The target is a bacterial DUF302 domain-containing protein.

Target sequence: MKTLWTLVALFLALSANAFAQEDGNMNDEAASMHSHITVNGYYLHTAVSTDFETTVEKLRGILKDEGFGVLTEIDFSAKMKEKLDVDTPPCLILGACNPPFAWQVFQSEPWIGVEMPCNVVVRQMDDGSVEVAMKNPGMLVEATGNSELSQLGKDLTDAVVRILEKVSH

Starting binder sequence: SVEALLRRVASGDEPDPPRVLRRVGRELLREGLDPRWLRAFREAEERLSQLGYREEAEVVRMAIEELERQ

Backbone model:
């Protein structure tokens, strides 16, 4: 169980500072050249080159282009300051939904609403760098035990990877 | 595909095996680990070892061990 996602993380970490430079090609692999998508069990994440506010604005555009509507927003760092007087770097949680994906999942797994919306998290780290994370759809499908979701899980994984690659560029 | 990427590594002609294996990781993220790939993983591991890619060979060996455990 955890072994699969650990293996995936280890493969993704190989040559962490390098991307394919075959023939100087800067196509799709070059588009991911600054993206180091990693997996940590239940989430995928990447560092980005833009500051927090710019990253959030890019992310909203990317989500829209990928067919995800932002249904909820939680300004987590502001909430922690408000409720607990805790100072932490900026952290925003965007609840994103792609209705065609959501409907297809609901038809075979009606209780999937406990996992909706598909959250996207933007965090500024203590060193000032910014990271973006989204849930790992493969782990979610695995947790449901519903094999009818296998292809939908793969399709959502592809969308998550595209979103993370685009925001990291 | 995972099998095609592993064959590139096993060929001995791949100039940057770690990057190809990273692409394997991207495919595993999507597809999971499939027992049908066991032979391809073994061939890649053998070639990586022969070429001195120790860390890469260790990662591939972990995948082999997981597949053999299933």
């Amino acid at each position: 169980m955890k072994t699969l996602w650990t293996l995936v993380a280890l493969f993704l970490a190989l040559s962490a500072n390098a991307f394919a430079q075959e023939d100087g090609n800067m196509n799709d692999e070059a588009a991911s050249m600054h993206s180091h998508i990693t997996v940590n069990g239940y989430y995928l994440h990447t560092a980005v080159s833009t500051d927090f506010e710019t990253t959030v604005e890019k992310l909203r555009g990317i989500l829209k282009d990928e067919g995800f509507g932002v249904l909820t927003e939680i300004d987590f760092s502001a909430k922690m300051k408000e409720k607990l007087d805790v100072d932490t770097p900026p952290c925003l949680i965007l609840g994103a939904c792609n209705p065609p994906f959501a409907w297809q999942v609901f038809q075979s797994e009606p209780w999937i609403g406990v996992e909706m919306p598909c959250n996207v998290v933007v965090r500024q780290m203590d060193d000032g760098s910014v990271e973006v994370a989204m849930k790992n759809p493969g782990m979610l499908v695995e947790a449901t035990g519903n094999s009818e979701l296998s292809q939908l899980g793969k399709d959502l994984t592809d969308a998550v990877v595209r979103i993370l690659e685009k925001v990291s560029h | 595909s995972v099998e095609a990427l592993l064959r590139r590594v096993a060929s001995g002609d791949e100039p940057d095996p770690p990057r190809v294996l990273r692409r394997v990781g991207r495919e595993l993220l999507r597809e999971g680990l499939d027992p049908r790939w066991l032979r391809a993983f073994r061939e890649a591991e053998e070639r990586l070892s022969q070429l001195g890619y120790r860390e890469e060979a260790e990662v591939v060996r972990m995948a082999i061990e997981e597949l053999e455990r299933q």

All structures and binding outcomes here are predicted by computation, and none is an experimental measurement.

## Step 1: Leu29Val

Leu29Val, in the binder's second helix, makes predicted binding much weaker. Leu29 rests against target Val8, Val39, Leu44 and Thr157, whereas the valine variant has no reliable bound structure. Valine is shorter and less suited to a helix, so it probably cannot fill this largely hydrophobic site. The starting design remains the running best.

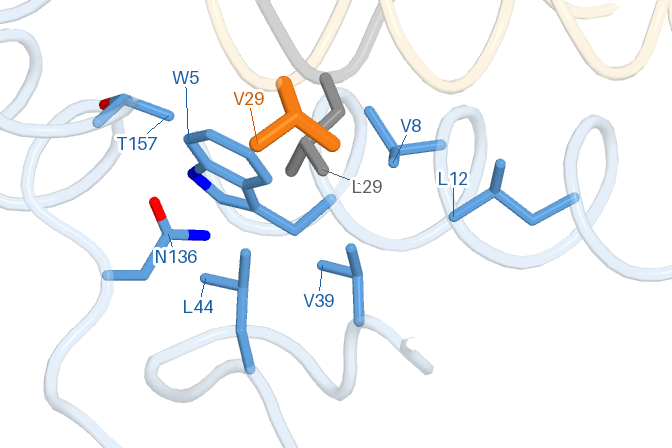
Leu29Val near target Val8, Val39, Leu44 and Thr157, with the old side chain in gray, the new in orange and target residues in blue. Each close-up shows one of several predicted models, with close polar atoms joined by dashes; the text goes by what most predictions agree on, which may be fewer bonds.

## Step 2: Arg19Glu

Predicted affinity is essentially unchanged by Arg19Glu. In the second helix, Arg19 only grazes target Ser15 and Ala18, and glutamate just brushes Ser15. Such marginal contact may explain why reversing the charge matters so little. The mutation is not kept.

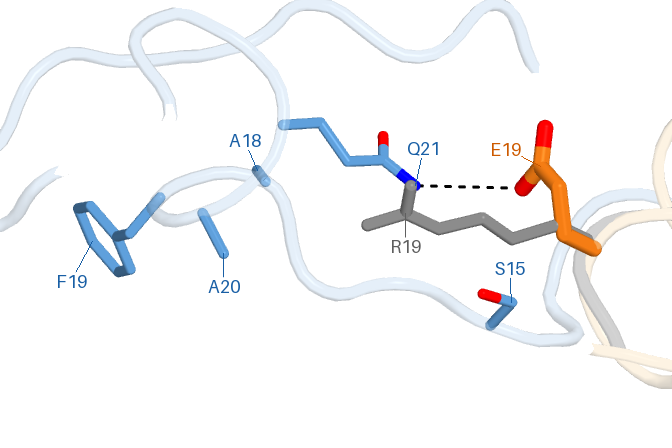
Arg19Glu beside target Ser15 and Ala18.

## Step 3: Glu31Gln

Glu31Gln leaves predicted binding about the same and is set aside. The neutral glutamine still lies against target Lys154 but cannot form the glutamate's salt bridge. Elsewhere, binder Arg22 gains contact with target Leu14, while binder Leu29 loses target Val39 and binder Met62 loses target Leu7. The salt bridge appears dispensable, although these shifts could mask its contribution.

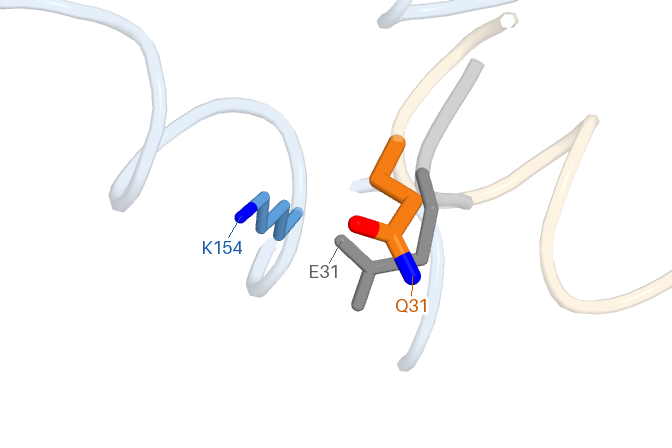
Glu31Gln beside target Lys154.

## Step 4: Arg19Glu, Arg22Tyr and Glu56Arg

Together, Arg19Glu, Arg22Tyr and Glu56Arg give a much lower predicted affinity and are discarded. In the running best, Arg22 contacts target Leu12 and hydrogen-bonds to His36, while Glu56, in the binder's fourth helix, lies against target Leu14. The variant cannot be placed on the target with confidence. Arg19Glu was harmless alone, which points to the other mutations or to the combination.

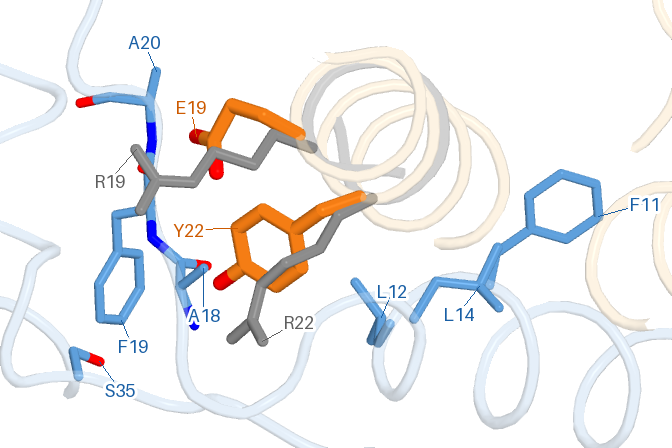
Arg22Tyr and Arg19Glu laid onto the earlier design's pose, near target Leu12, Leu14 and Ala18.

## Step 5: Leu33Tyr

With Leu33Tyr, predicted binding is far weaker. Leu33 sits in the loop after the binder's second helix and touches target Leu4; with tyrosine, no dependable complex emerges. A long, rigid ring with a polar tip may fit poorly in this small hydrophobic contact. Leucine stays.

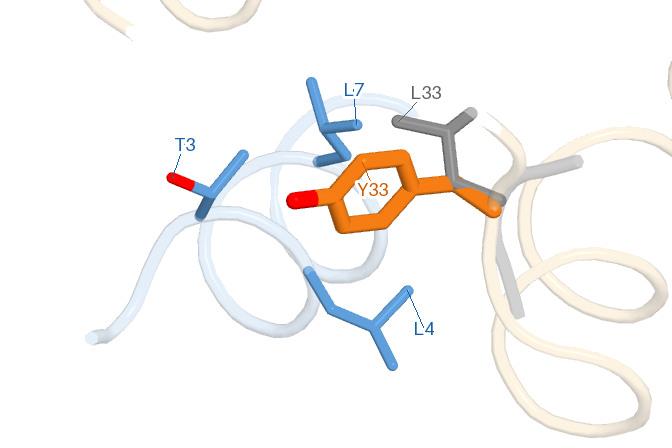
Leu33Tyr near target Thr3, Leu4 and Leu7.

## Step 6: Gly25Ser, Leu28Phe and Leu29Val

Combining Gly25Ser, Leu28Phe and Leu29Val lowers predicted affinity sharply, and the set is dropped. Gly25 lightly touches target Val8, Phe11 and Leu12, and Leu28 leans on target Phe11. The variant's binding mode is uncertain. Added bulk at positions 25 and 28 could crowd the target helix, but Leu29Val alone already caused a large loss, so neither can be judged.

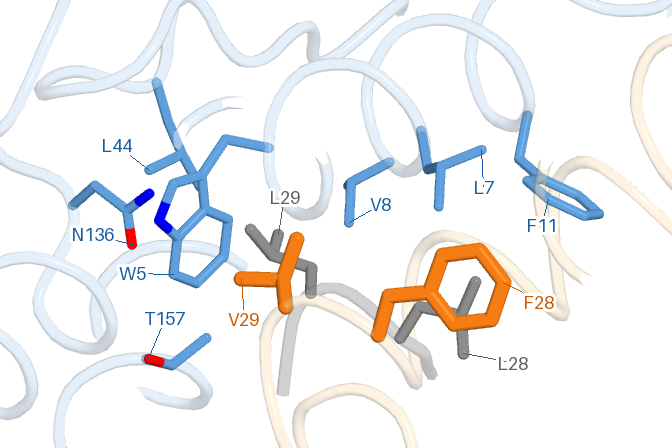
Leu29Val and Leu28Phe laid onto the earlier design's pose, near target Val8, Phe11, Leu44 and Thr157.

## Step 7: Leu29Gln

Predicted binding is much weaker with Leu29Gln, and again no reliable complex is obtained. Glutamine has the reach that valine lacks, but would bring a polar amide against target Val8, Val39 and Leu44. The two substitutions suggest that this site needs both the shape and the hydrophobicity of leucine, which is retained.

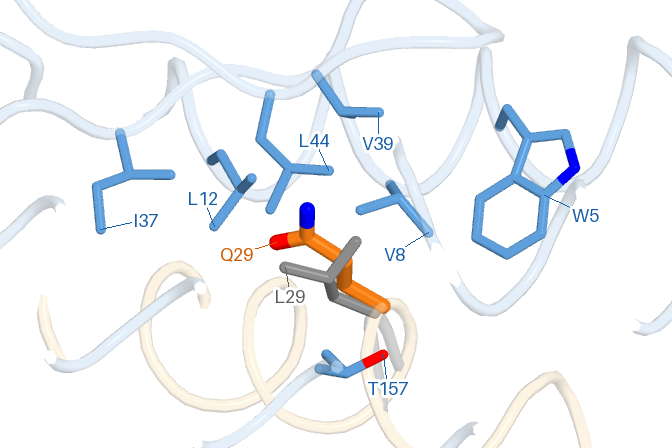
Leu29Gln laid onto the earlier design's pose, near target Val8, Val39, Leu44 and Thr157.

## Step 8: Ala63Val

Ala63Val results in a far lower predicted affinity and is rejected. The methyl group of Ala63, in the fourth helix, meets target Phe11, and the valine variant has no well-defined placement. Several binder side chains surround that ring, probably leaving little space for a larger one.

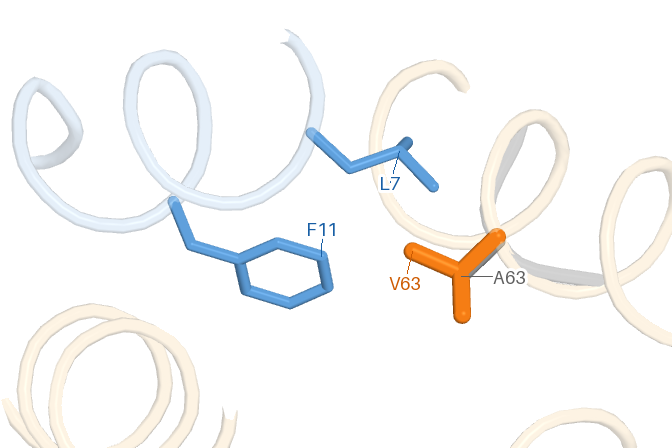
Ala63Val laid onto the earlier design's pose, near target Leu7 and Phe11.

## Step 9: Met62Ile

Met62Ile makes no appreciable difference to predicted binding. Methionine, in the fourth helix, touches target Leu7 and Leu10, while isoleucine reaches only Leu7. Binder Leu33 picks up target Leu7, and a few other contacts lapse, including that of binder Phe41 with target Phe11. The position seems to accept either hydrophobic shape, and the running best stands.

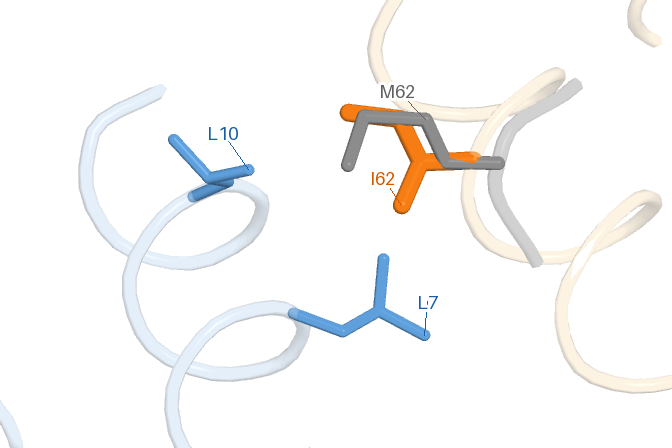
Met62Ile beside target Leu7 and Leu10.

## Step 10: Arg19Glu, Arg26Leu and Glu56Arg

Predicted affinity holds roughly steady with Arg19Glu, Arg26Leu and Glu56Arg, so the set is not adopted. Leu26 keeps the arginine's contact with target Leu12 but gives up its salt bridge to Glu165. Arg56 stays against target Leu14 and adds a hydrogen bond to its backbone, while Glu19 skims target Ser15 and His36. Gains and losses may cancel here. Glu56Arg is evidently tolerated in some combinations.

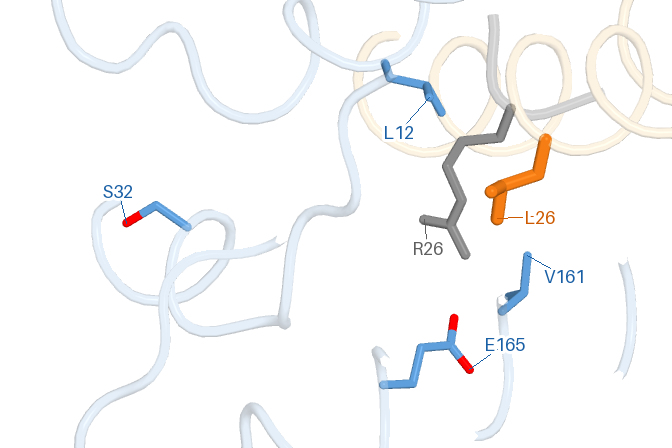
Arg26Leu near target Leu12, Val161 and Glu165.

## Step 11: Leu21Phe, Arg23Met and Arg30Gln

Leu21Phe, Arg23Met and Arg30Gln jointly make predicted binding far weaker and are not kept. Leu21 contacts target Phe11 and Leu14, and Arg23 and Arg30 form salt bridges with target Glu29 and Asp158, respectively. The variant yields no trustworthy complex. Crowding near Phe11 and loss of charge pairing are both plausible causes, but cannot be separated.

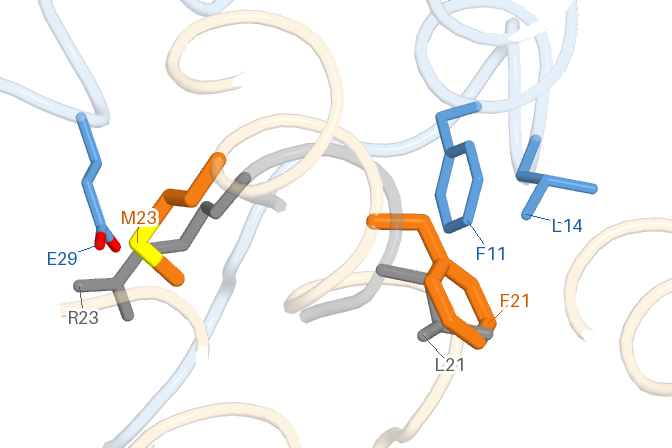
Leu21Phe and Arg23Met laid onto the earlier design's pose, near target Phe11, Leu14 and Glu29.

## Step 12: Arg19Glu, Arg22Tyr and Glu31Asp

Predicted affinity is higher with Arg19Glu, Arg22Tyr and Glu31Asp, and this variant becomes the running best. Tyr22 keeps the contact with target Leu12, lies against Ser15 and His36, and hydrogen-bonds to the backbone of Ile37. The hydrogen bond to target His36 passes from Arg22 to the previously marginal position 19. Asp31 preserves the salt bridge to target Lys154.

A ring with a hydroxyl tip plausibly suits this mixed nonpolar and polar site, although no single mutation can be credited. The same changes at 19 and 22 accompanied a large loss in step 4, so their effect appears to depend on context.

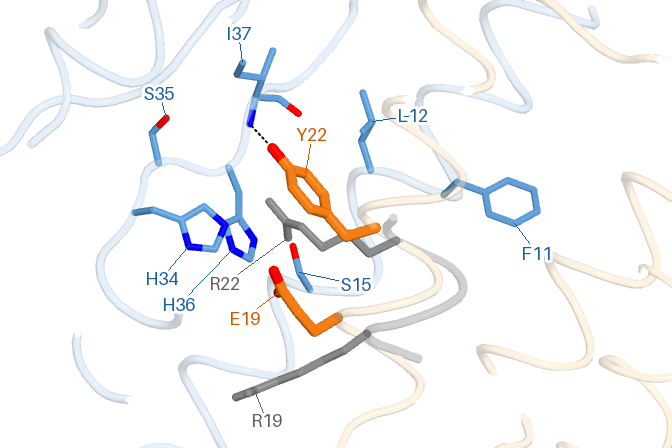
Arg22Tyr and Arg19Glu near target Leu12, Ser15, His36 and Ile37.

## Step 13: Arg26Leu

On its own, Arg26Leu makes predicted binding much stronger and is carried forward. In the running best, Arg26 lies against target Leu12 and Val161 and pairs with Glu165. Leucine keeps both hydrophobic contacts and loses the salt bridge. A compact nonpolar side chain probably suits these neighbors better than a flexible, charged one. The unchanged result in step 10, where Leu26 lacked the Val161 contact and Tyr22 was absent, suggests that the benefit depends on the surroundings.

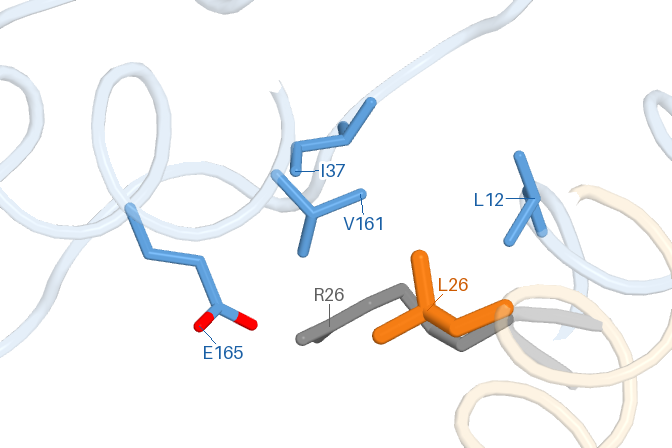
Arg26Leu near target Leu12, Val161 and Glu165.

## Step 14: Arg30Tyr, Glu55Val and Glu56Arg

A much lower predicted affinity follows from Arg30Tyr, Glu55Val and Glu56Arg, and none is retained. Arg30 runs along target Lys154 and Thr157 and pairs with Asp158, while both glutamates touch target Leu14. The variant has no convincing bound arrangement. Tyrosine cannot form the salt bridge, which may matter, but the fourth-helix mutations could also contribute.

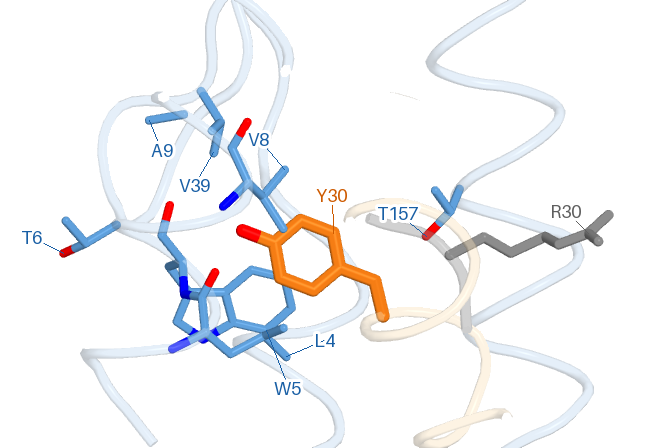
Arg30Tyr laid onto the earlier design's pose, near target Trp5, Val8, Val39 and Thr157.

## Step 15: Leu26Arg, Trp37Met and Val59Thr

With Leu26Arg, Trp37Met and Val59Thr, predicted binding is far weaker, and the running best is unchanged. Arg26 regains the salt bridge to target Glu165, but this reverses step 13 and could explain much of the loss. Thr59 keeps the valine's contacts with target Leu10, Phe11 and Leu14, though it puts a hydroxyl among nonpolar groups. Neither residue at position 37, in the binder's third helix, contacts the target steadily.

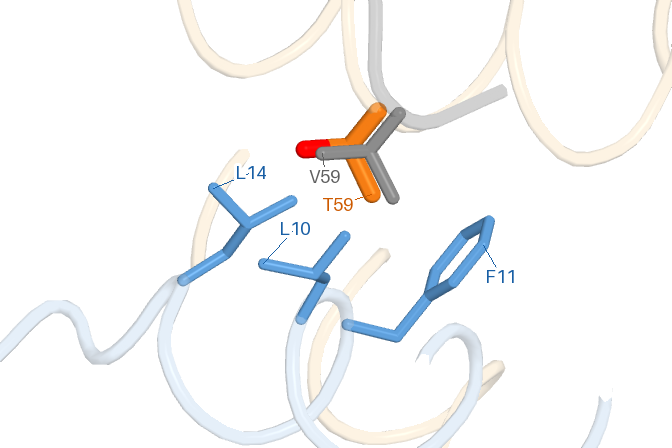
Val59Thr beside target Leu10, Phe11 and Leu14.

## Step 16: Arg30Asn, Ala63Leu and Arg69Gln

Arg30Asn, Ala63Leu and Arg69Gln reduce predicted affinity greatly and are discarded. Asn30 replaces the salt bridge to target Asp158 with a hydrogen bond and adds another to the backbone of Lys154. Leu63 touches target Leu7 and Phe11, as alanine does in the running best, and Gln69 makes only a glancing new contact with target Met1. Binder Leu21 and Leu28 lose target Leu14 and Phe11, respectively. Extra bulk at 63 may push the helices apart, consistent with step 8, but the lost charge at 30 is also a candidate.

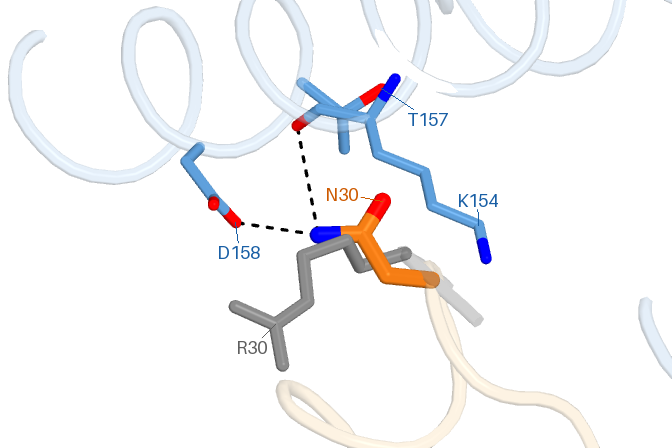
Arg30Asn beside target Lys154, Thr157 and Asp158.

## Step 17: Leu29Arg, Leu33Ile and Val59Phe

Predicted binding is much weaker for Leu29Arg, Leu33Ile and Val59Phe, which are not adopted. In the running best, Leu29 contacts target Trp5, Val8, Leu44 and Thr157, Leu33 contacts target Leu7, and Val59 meets target Leu10, Phe11 and Leu14. No credible complex is found for the variant. A charge in the Leu29 site is a likely liability, given steps 1 and 7, though its effect is not isolated.

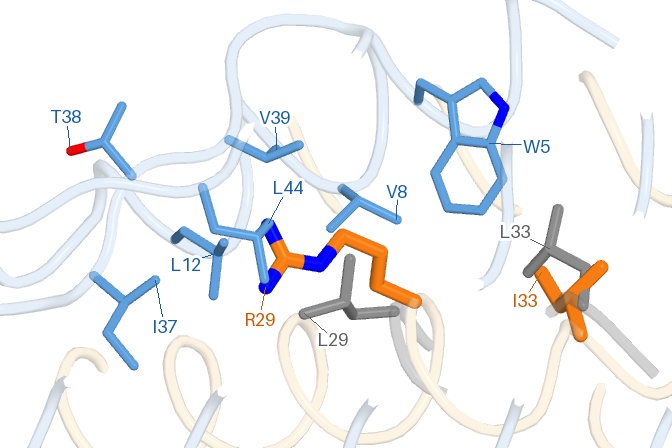
Leu29Arg and Leu33Ile laid onto the earlier design's pose, near target Trp5, Val8, Val39 and Leu44.

## Step 18: Val24Trp

Val24Trp gives a far lower predicted affinity, so valine stays. Both side chains touch target Phe11 from the second helix, and the contacts do not explain the loss. The large indole may strain the packing around that ring.

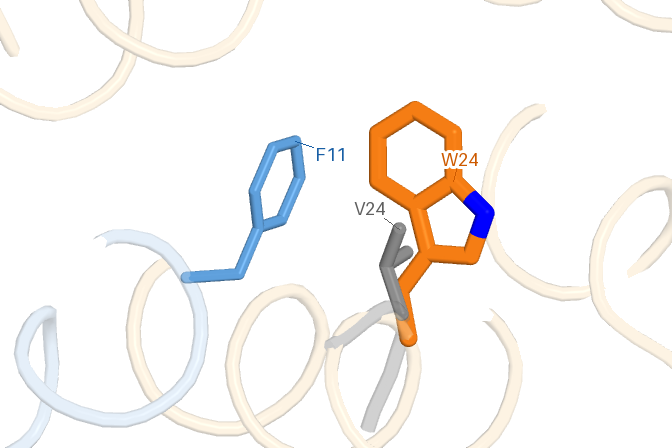
Val24Trp beside target Phe11.

## Step 19: Leu28Glu

Leu28Glu leaves predicted binding much weaker and is rejected. Leucine contacts only target Phe11, whereas glutamate also touches Leu4, Leu7 and Val8. None of these side chains can compensate a carboxylate, so the wider contact probably comes at the cost of burying a charge. Binder Leu33 and Val60 also lose target Leu7 and Phe11, respectively.

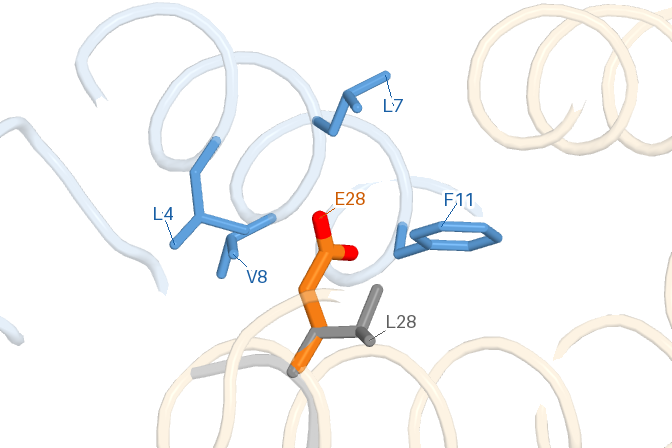
Leu28Glu among target Leu4, Leu7, Val8 and Phe11.

## Final design and preferences of the target

The best design overall comes from step 13. It carries Arg19Glu, Arg22Tyr, Arg26Leu and Glu31Asp, and its predicted affinity is much higher than that of the starting binder, with a confidently modelled interface.

Final binder sequence: SVEALLRRVASGDEPDPPEVLYRVGLELLRDGLDPRWLRAFREAEERLSQLGYREEAEVVRMAIEELERQ

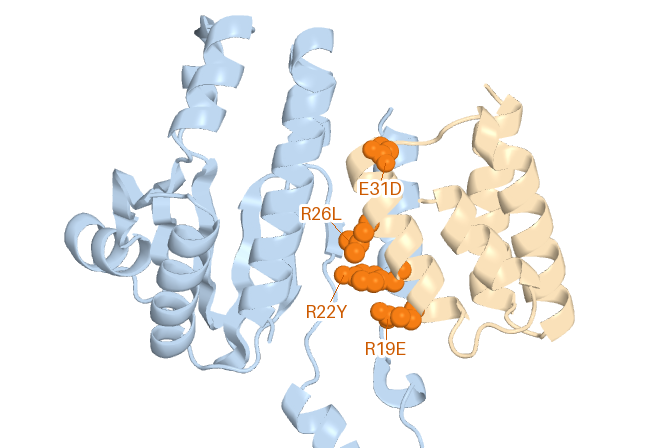
The whole final complex, with the target in pale blue, the binder in pale orange and side chains that differ from the start as orange spheres.

The predictions favor a close hydrophobic fit around the target's N-terminal helix. Binder Leu21, Val24, Leu28, Phe41, Val59, Val60 and Ala63 surround target Phe11, with small side chains preferred at 24 and 63 and a nonpolar one at 28. Leucine is favored at 29, against target Trp5, Val8, Leu44 and Thr157, and at 33, against Leu7. Leucine at 26, against target Leu12 and Val161, gives the clearest single gain in the presence of Tyr22.

At the polar edges, the predictions favor Glu19 and Tyr22, introduced together with Asp31, for hydrogen bonds to target Ser15, His36 and the Ile37 backbone. Arg30 is best left paired with target Asp158, although it was only replaced alongside other mutations. Binder Arg23 and Asp31 pair with target Glu165 and Lys154, but position 31, like 62, tolerated a conservative change in the starting design.

The changes to avoid are added bulk at 24, 33 or 63, charge at 28, and shorter or polar side chains at 29. On this target, a salt bridge or a wider set of contacts does not by itself mean stronger predicted binding.